Designing a nanobody against a bacterial ABM domain protein

The target is an ABM domain-containing protein from bacteria, possibly one domain of a longer chain. The site in question is a helical surface, and the binder is a nanobody with three binding loops, CDR1, CDR2 and CDR3. Nothing here is measured in a laboratory: every structure and outcome is computed.

Target sequence: MTITKRVTFIAKEGDEAKMKELLTAMVIPSKAEDGCILYDIYQYENNPRKFMAVETWRDEVALDGHKASAHYAVYKSSYEPFCDSKYSDELEILG

Starting nanobody: QVQLQESGGGLVQPGGSLRLSCAASGTTISLIMMGWYRQAPGKERELVASIISGSLTKYAESVEGRFTISRDNVKNTLYLQMNSLKPEDTAMYYCRDFNSGSWGQGTQVTVSS

In silico complex, binder last:
Amino acid sequence: MTITKRVTFIAKEGDEAKMKELLTAMVIPSKAEDGCILYDIYQYENNPRKFMAVETWRDEVALDGHKASAHYAVYKSSYEPFCDSKYSDELEILG
Amino acid sequence: QVQLQESGGGLVQPGGSLRLSCAASGTTISLIMMGWYRQAPGKERELVASIISGSLTKYAESVEGRFTISRDNVKNTLYLQMNSLKPEDTAMYYCRDFNSGSWGQGTQVTVSS
């Protein structure tokens, strides 16, 4: 069973460009992971502080591999200074 | 095929400096996340420095203020400038392309005491 997640980030005021750089840098290495079905990063057009990642992983083993990756470790250790809030949801794909 | 070749290691006295180079082919380093790792005898490889797209860099606490990661996009080469070297910096140093997961062969840094 696939795993689909949405992660929302609210950057600190003035740190929008840094958050954008960090999240954008995650795209290519994450898409290259075995078991990555979807990995897209969005910035809201009407709120430059707001970002969304939508990810789909083949299974829980693939998601665990993502969380163990070097690029994930760099992101995880880097984002908090630029971030006011972060929250996530698990989603079911409807089509 | 991504290929990474490190150089610039050697023997140096405490307080000395070295600049490591990682020549890359099969990838464009200005477009990807890259990093330097090190492995001391009997220990696991640890991330020392990473360069994220644009101007973002990250360092391990143990090297911050002493080491600087940089790149030359024309030569497609990643660098690690290591200043104020200490005996505990002795290790095999590796560069890594985070996009492909590729490693270089490593270059030895030995800081004599």

Numbering runs sequentially along each chain and follows no antibody scheme. Each mutant is made from, and compared with, the parent sequence, meaning the best design so far. The first parent has no reliable modelled position on the target.

1. Problem: What do T28->S in CDR1 and S50->P and S53->G in CDR2 do together? Solution: Predicted binding is greatly improved, and this mutant becomes the parent sequence. The nanobody now settles into a defined position, with P50 against the target's V74 and G53 grazing the target's E21, while S28 makes no lasting contact. Proline restricts a backbone and glycine frees it, so CDR2 may be reshaped, but no single mutation can be credited.

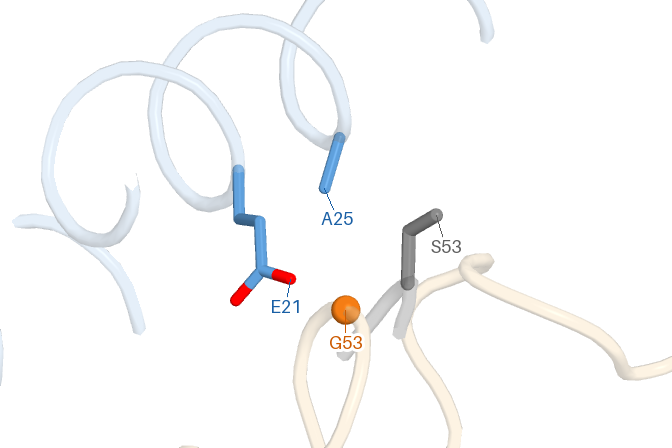
S53->G near the target's E21 and A25, with the old side chain gray, the new one orange and target residues blue. Here and below, any dashes link polar atoms that lie close in one sampled model; some don't hold up in repeat predictions, and the text doesn't count them.

2. Problem: How does M33->W in CDR1 fare? Solution: The mutant is predicted to bind far more weakly. The parent's M33 rests against the target's A25, H71 and V74, whereas the mutant cannot be placed reliably. Tryptophan's rigid double ring is probably too large for the space that flexible methionine fills.

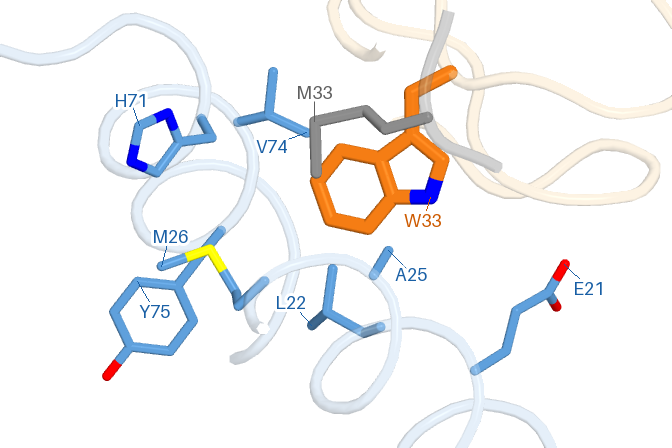
M33->W with the target's A25, H71, V74 and their neighbors.

3. Problem: What follows from G54->Y and L56->A in CDR2, with F98->Y in CDR3? Solution: The predicted effect is strongly negative, and no dependable complex emerges. In the parent, G54's backbone hydrogen-bonds to the target's E21, L56 lies against its F82, and F98 covers its A70, H71 and V74. Added bulk, lost nonpolar surface or a misplaced hydroxyl could each be responsible.

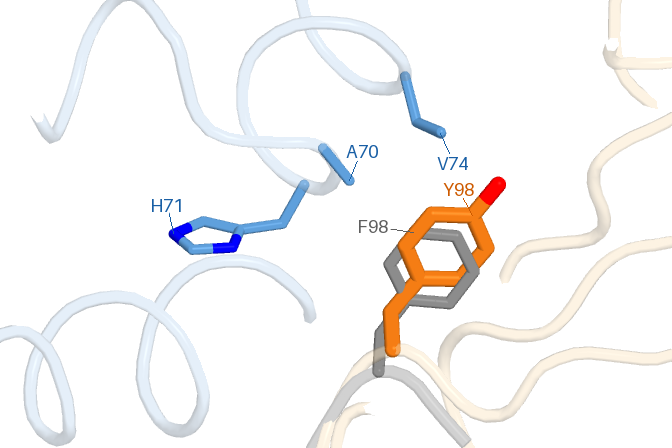
F98->Y with the target's A70, H71 and V74.

4. Problem: What is the effect of R96->F in CDR3? Solution: Predicted binding is improved, and F96 is carried into the parent sequence. Both arginine and phenylalanine only brush the target's A70, so the contacts do not explain the gain. An uncharged ring may suit the neighborhood of alanine better, or it may help support the loop.

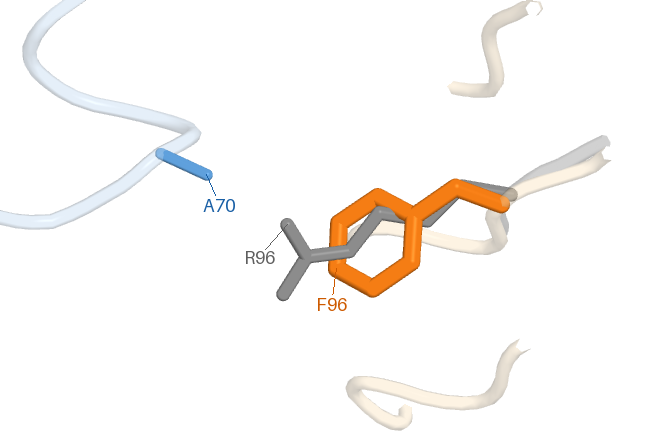
R96->F beside the target's A70.

5. Problem: And F96->K, at the same position? Solution: This mutant is predicted to bind more weakly, so F96 stays. Lysine makes the same glancing contact with the target's A70. Both positively charged residues fall short of phenylalanine, which suggests a preference for a nonpolar ring over a cation.

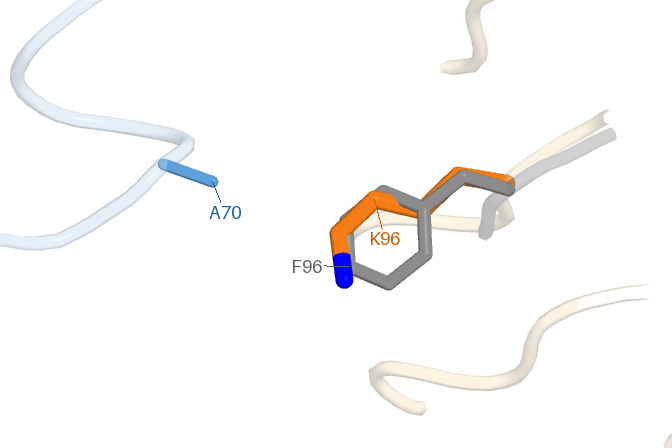
F96->K beside the target's A70.

6. Problem: What happens with M33->L in CDR1 plus F98->W and N99->Y in CDR3? Solution: Predicted binding is sharply reduced, and the nanobody's placement becomes uncertain. The parent's M33 and F98 share the target's H71 and V74, while N99 leans on the target's I28. A branched chain and two enlarged side chains may crowd this surface, though their effects cannot be separated.

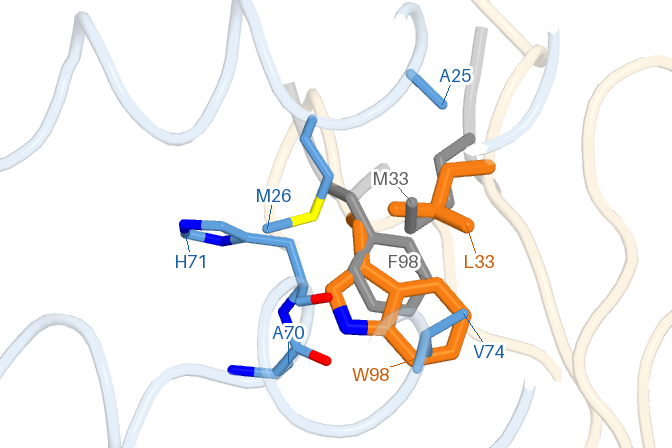
F98->W and M33->L with the target's A25, M26, A70, H71 and V74.

7. Problem: How do I52->T and L56->F in CDR2 combine with F96->I in CDR3? Solution: The predicted effect is large and negative. I52 lies against the target's L22 and V74, but T52 instead touches and hydrogen-bonds to its E21. F56 reaches the target's L22 and S78 as well as F82, and I96 loses steady contact. The binder's K58 also gains a hydrogen bond to the backbone of target S77. These new bonds may be a poor trade for isoleucine's nonpolar fit, although any of the mutations could contribute.

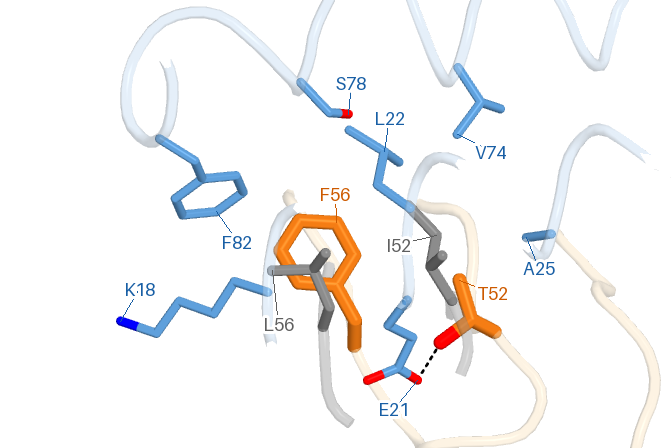
L56->F and I52->T with the target's E21, L22, V74, S78 and F82.

8. Problem: What does L56->Y in CDR2 do alone? Solution: Much weaker binding is predicted. Tyrosine keeps leucine's contact with the target's F82, and it also touches the target's S78 and hydrogen-bonds to that residue's backbone. The contacts do not account for the loss, and they show that a richer interface need not fare better.

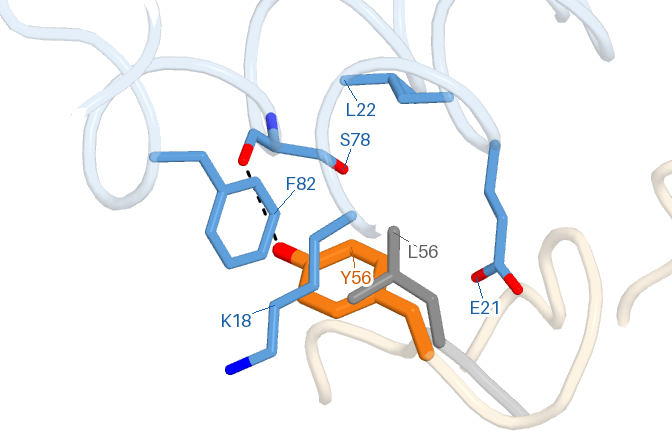
L56->Y with the target's L22, S78 and F82 among the surrounding residues.

9. Problem: What comes of M33->F in CDR1? Solution: Predicted binding is essentially unchanged, and the parent keeps M33. Phenylalanine retains the target's A25, H71 and V74 and adds P29. The binder's K58 gains a hydrogen bond to the backbone of target S77, while its I52 loses touch with target V74. There seems to be room for a single ring, though not for tryptophan.

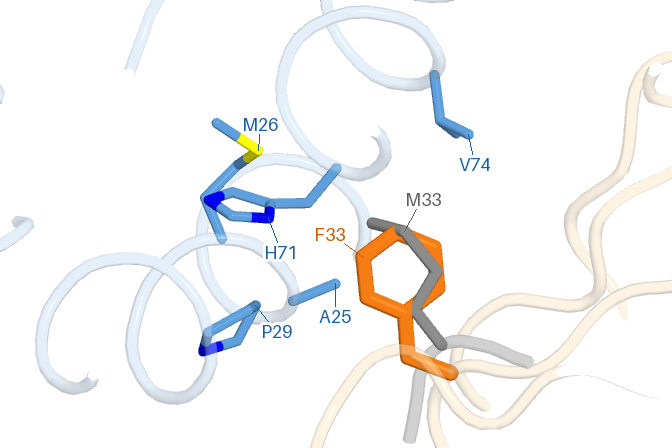
M33->F with the target's A25, M26, P29, H71 and V74.

10. Problem: How does G54->N in CDR2 compare with the parent? Solution: The mutant is predicted to bind about as tightly, and G54 stays. Either residue hydrogen-bonds to the target's E21 through its backbone. Asparagine can adopt many of the turn conformations that glycine favors, which may be why the bond survives.

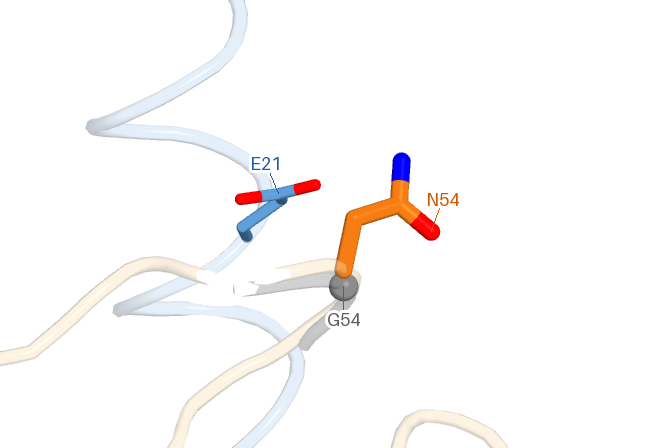
G54->N beside the target's E21.

11. Problem: What results from M33->N in CDR1 with L56->F and T57->E in CDR2? Solution: Predicted binding is heavily reduced, with no trustworthy arrangement of the two chains. Asparagine puts a short polar group where methionine meets the target's A25, H71 and V74, and phenylalanine adds bulk where leucine meets its F82. T57 has no stable contact to lose. The cause cannot be assigned to one mutation.

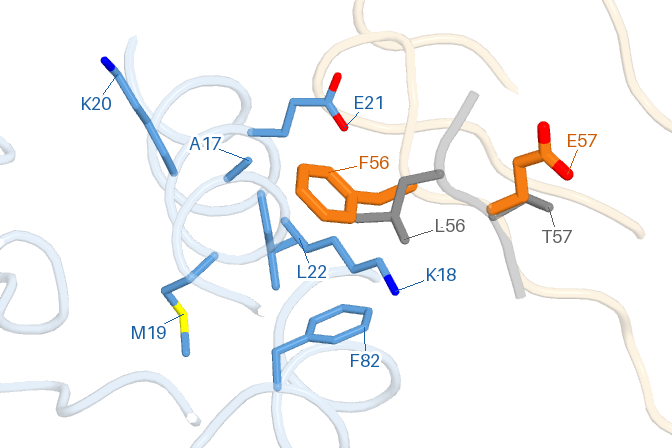
L56->F and T57->E, laid onto the parent's pose, near the target's K18, E21, L22 and F82.

12. Problem: What does N99->V in CDR3 do? Solution: The predicted effect is negative. Valine touches the target's I28 just as asparagine does, and the binder's I32 gains contact with target A25, so the contacts leave the decline unexplained. Pairing one nonpolar side chain with another is evidently not enough here.

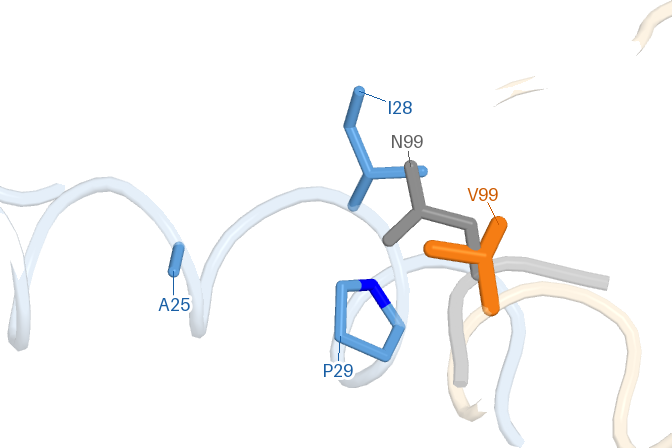
N99->V with the target's A25, I28 and P29.

13. Problem: How does G54->W in CDR2 fare alongside F98->W and N99->R in CDR3? Solution: The mutant is predicted to bind far more weakly and has no well-defined position. All three side chains grow, at places where the parent meets the target's E21, its A70, H71 and V74 patch, and its I28. Crowding is plausible, but its source is unresolved.

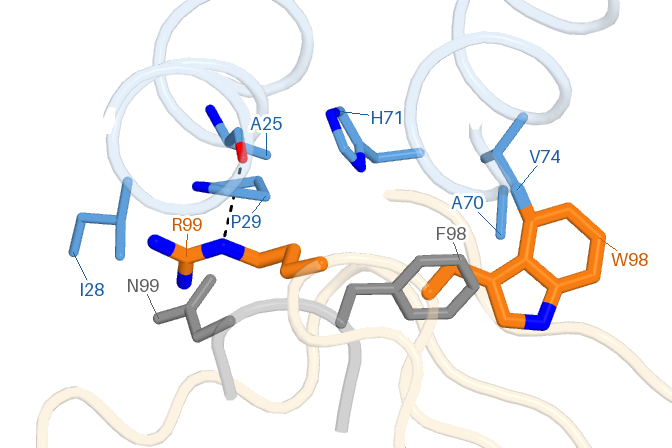
F98->W and N99->R with the target's I28, P29, A70, H71 and V74.

14. Problem: What is the outcome of G53->A in CDR2? Solution: Predicted binding is greatly reduced. Alanine skims the target's E21 as glycine does, but the binder's neighboring G54 loses its backbone hydrogen bond to that glutamate. A single methyl group may shift the loop enough to break it.

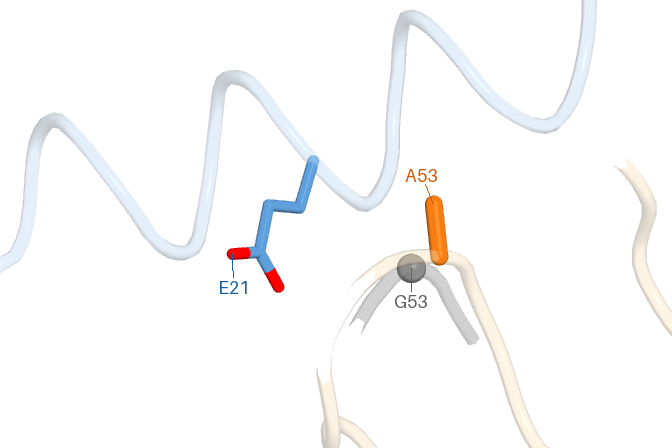
G53->A beside the target's E21.

15. Problem: What about G53->L in CDR2 with F98->M and N99->S in CDR3? Solution: The predicted effect is strongly negative, and the complex is no longer modelled with confidence. Given the alanine result, leucine next to the target's E21 is a likely suspect. However, the mutant also removes the ring facing the target's A70, H71 and V74 and shortens the side chain at its I28.

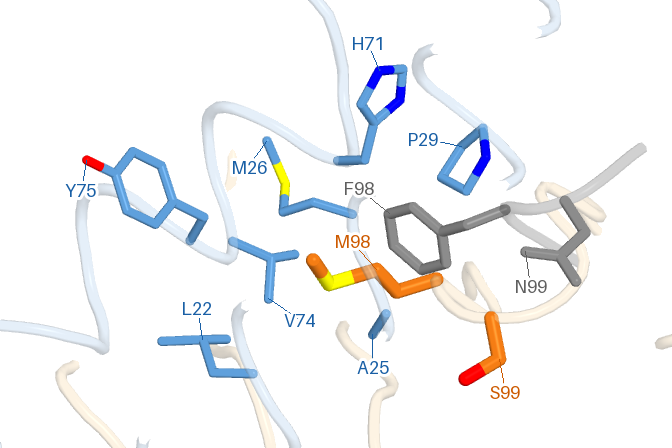
F98->M and N99->S with the target's A25, P29, H71, V74 and their neighbors.

16. Problem: What does L56->P do in CDR2? Solution: The prediction is for much weaker binding. Proline gives up leucine's contact with the target's F82, and the binder's G54 loses its hydrogen bond to target E21. The binder's I32, I52 and T57 newly touch the target's A25, E21 and S78, respectively, without making up the loss. Proline's constrained backbone probably distorts the loop.

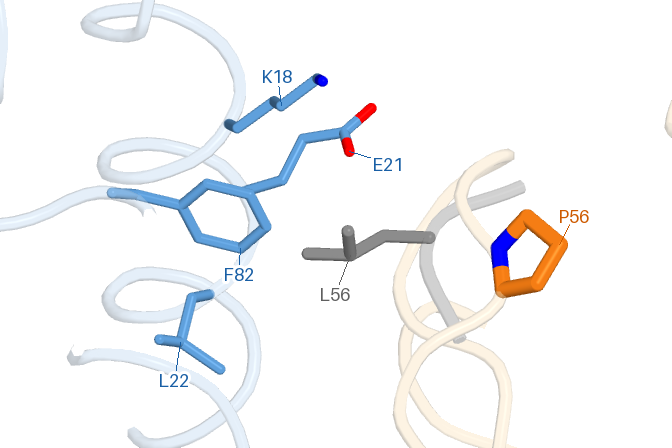
L56->P with the target's K18, E21, L22 and F82.

17. Problem: How do P50->A and G53->P in CDR2 work with N99->P in CDR3? Solution: Predicted binding is reduced. A50 still meets the target's V74, P53 grazes its E21 and A25, and P99 reaches its P29 as well as I28. The binder's F96 sits more firmly on target A70, and K58 hydrogen-bonds to the backbone of target S77. However, I52 leaves target V74 and G54 loses its bond to target E21. That bond also disappears with A53 and P56, so its loss may matter here too.

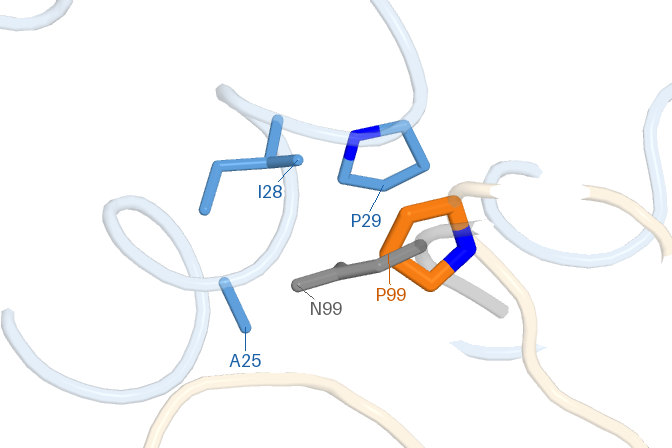
N99->P with the target's A25, I28 and P29.

18. Problem: What happens when CDR2 takes I52->S, G53->R and L56->Y? Solution: Predicted binding is severely reduced, and no reliable placement is found. Y56 is already unfavorable alone. In addition, serine strips away nonpolar surface facing the target's L22 and V74, and arginine, despite the target's oppositely charged E21 nearby, occupies a position where even alanine fares badly.

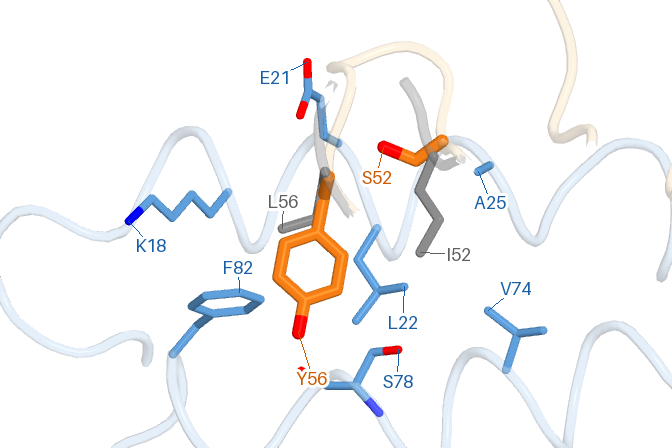
L56->Y and I52->S, laid onto the parent's pose, with the target's E21, L22, V74, S78 and F82.

19. Problem: What do M33->N in CDR1, I52->L in CDR2 and N99->I in CDR3 do together? Solution: The mutant is predicted to bind far more weakly, and its position is uncertain. N33 brings polarity to the target's A25, H71 and V74, L52 changes the shape presented to its L22 and V74, and I99 resembles the unfavorable valine at its I28. Their separate contributions are unknown.

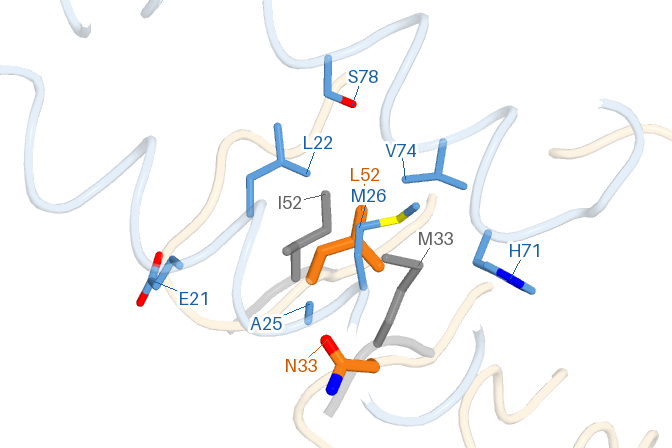
I52->L and M33->N, laid onto the parent's pose, with the target's L22, A25, H71 and V74.

The best design overall is mutant 4, which carries T28->S, S50->P, S53->G and R96->F. It is predicted to bind far more tightly than the starting nanobody, and its modelled interface is moderately confident.

Final nanobody: QVQLQESGGGLVQPGGSLRLSCAASGTSISLIMMGWYRQAPGKERELVAPIIGGSLTKYAESVEGRFTISRDNVKNTLYLQMNSLKPEDTAMYYCFDFNSGSWGQGTQVTVSS

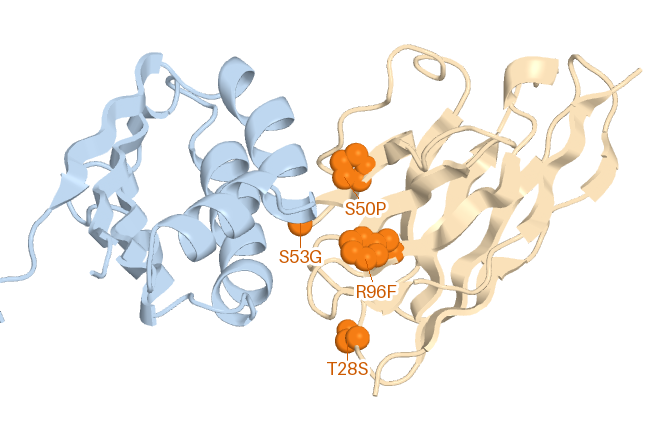
The final complex, with the target pale blue, the binder pale orange and side chains that differ from the start as orange spheres.

The predictions favor a binder that covers the target's largely nonpolar helical surface with closely fitting side chains. The binder's M33, P50, I52 and F98 converge on the target's V74, with M33 also reaching A25 and H71, I52 reaching L22, and F98 reaching A70 and H71. Methionine or phenylalanine suits position 33. Proline at 50, isoleucine at 52 and phenylalanine at 98 are sensible to keep, although none is tested alone.

Around that center, the predictions favor binder L56 against the target's F82, N99 against its I28, and phenylalanine over a positive charge at 96, while K58 rests on the target's S77. They also favor glycine at binder position 53 and glycine or asparagine at 54, which preserve the backbone hydrogen bond to the target's E21. They disfavor tryptophan at 33, alanine at 53, tyrosine or proline at 56, and valine at 99. Extra contacts alone are a poor guide to predicted binding on this target, especially when an existing interaction is given up for them.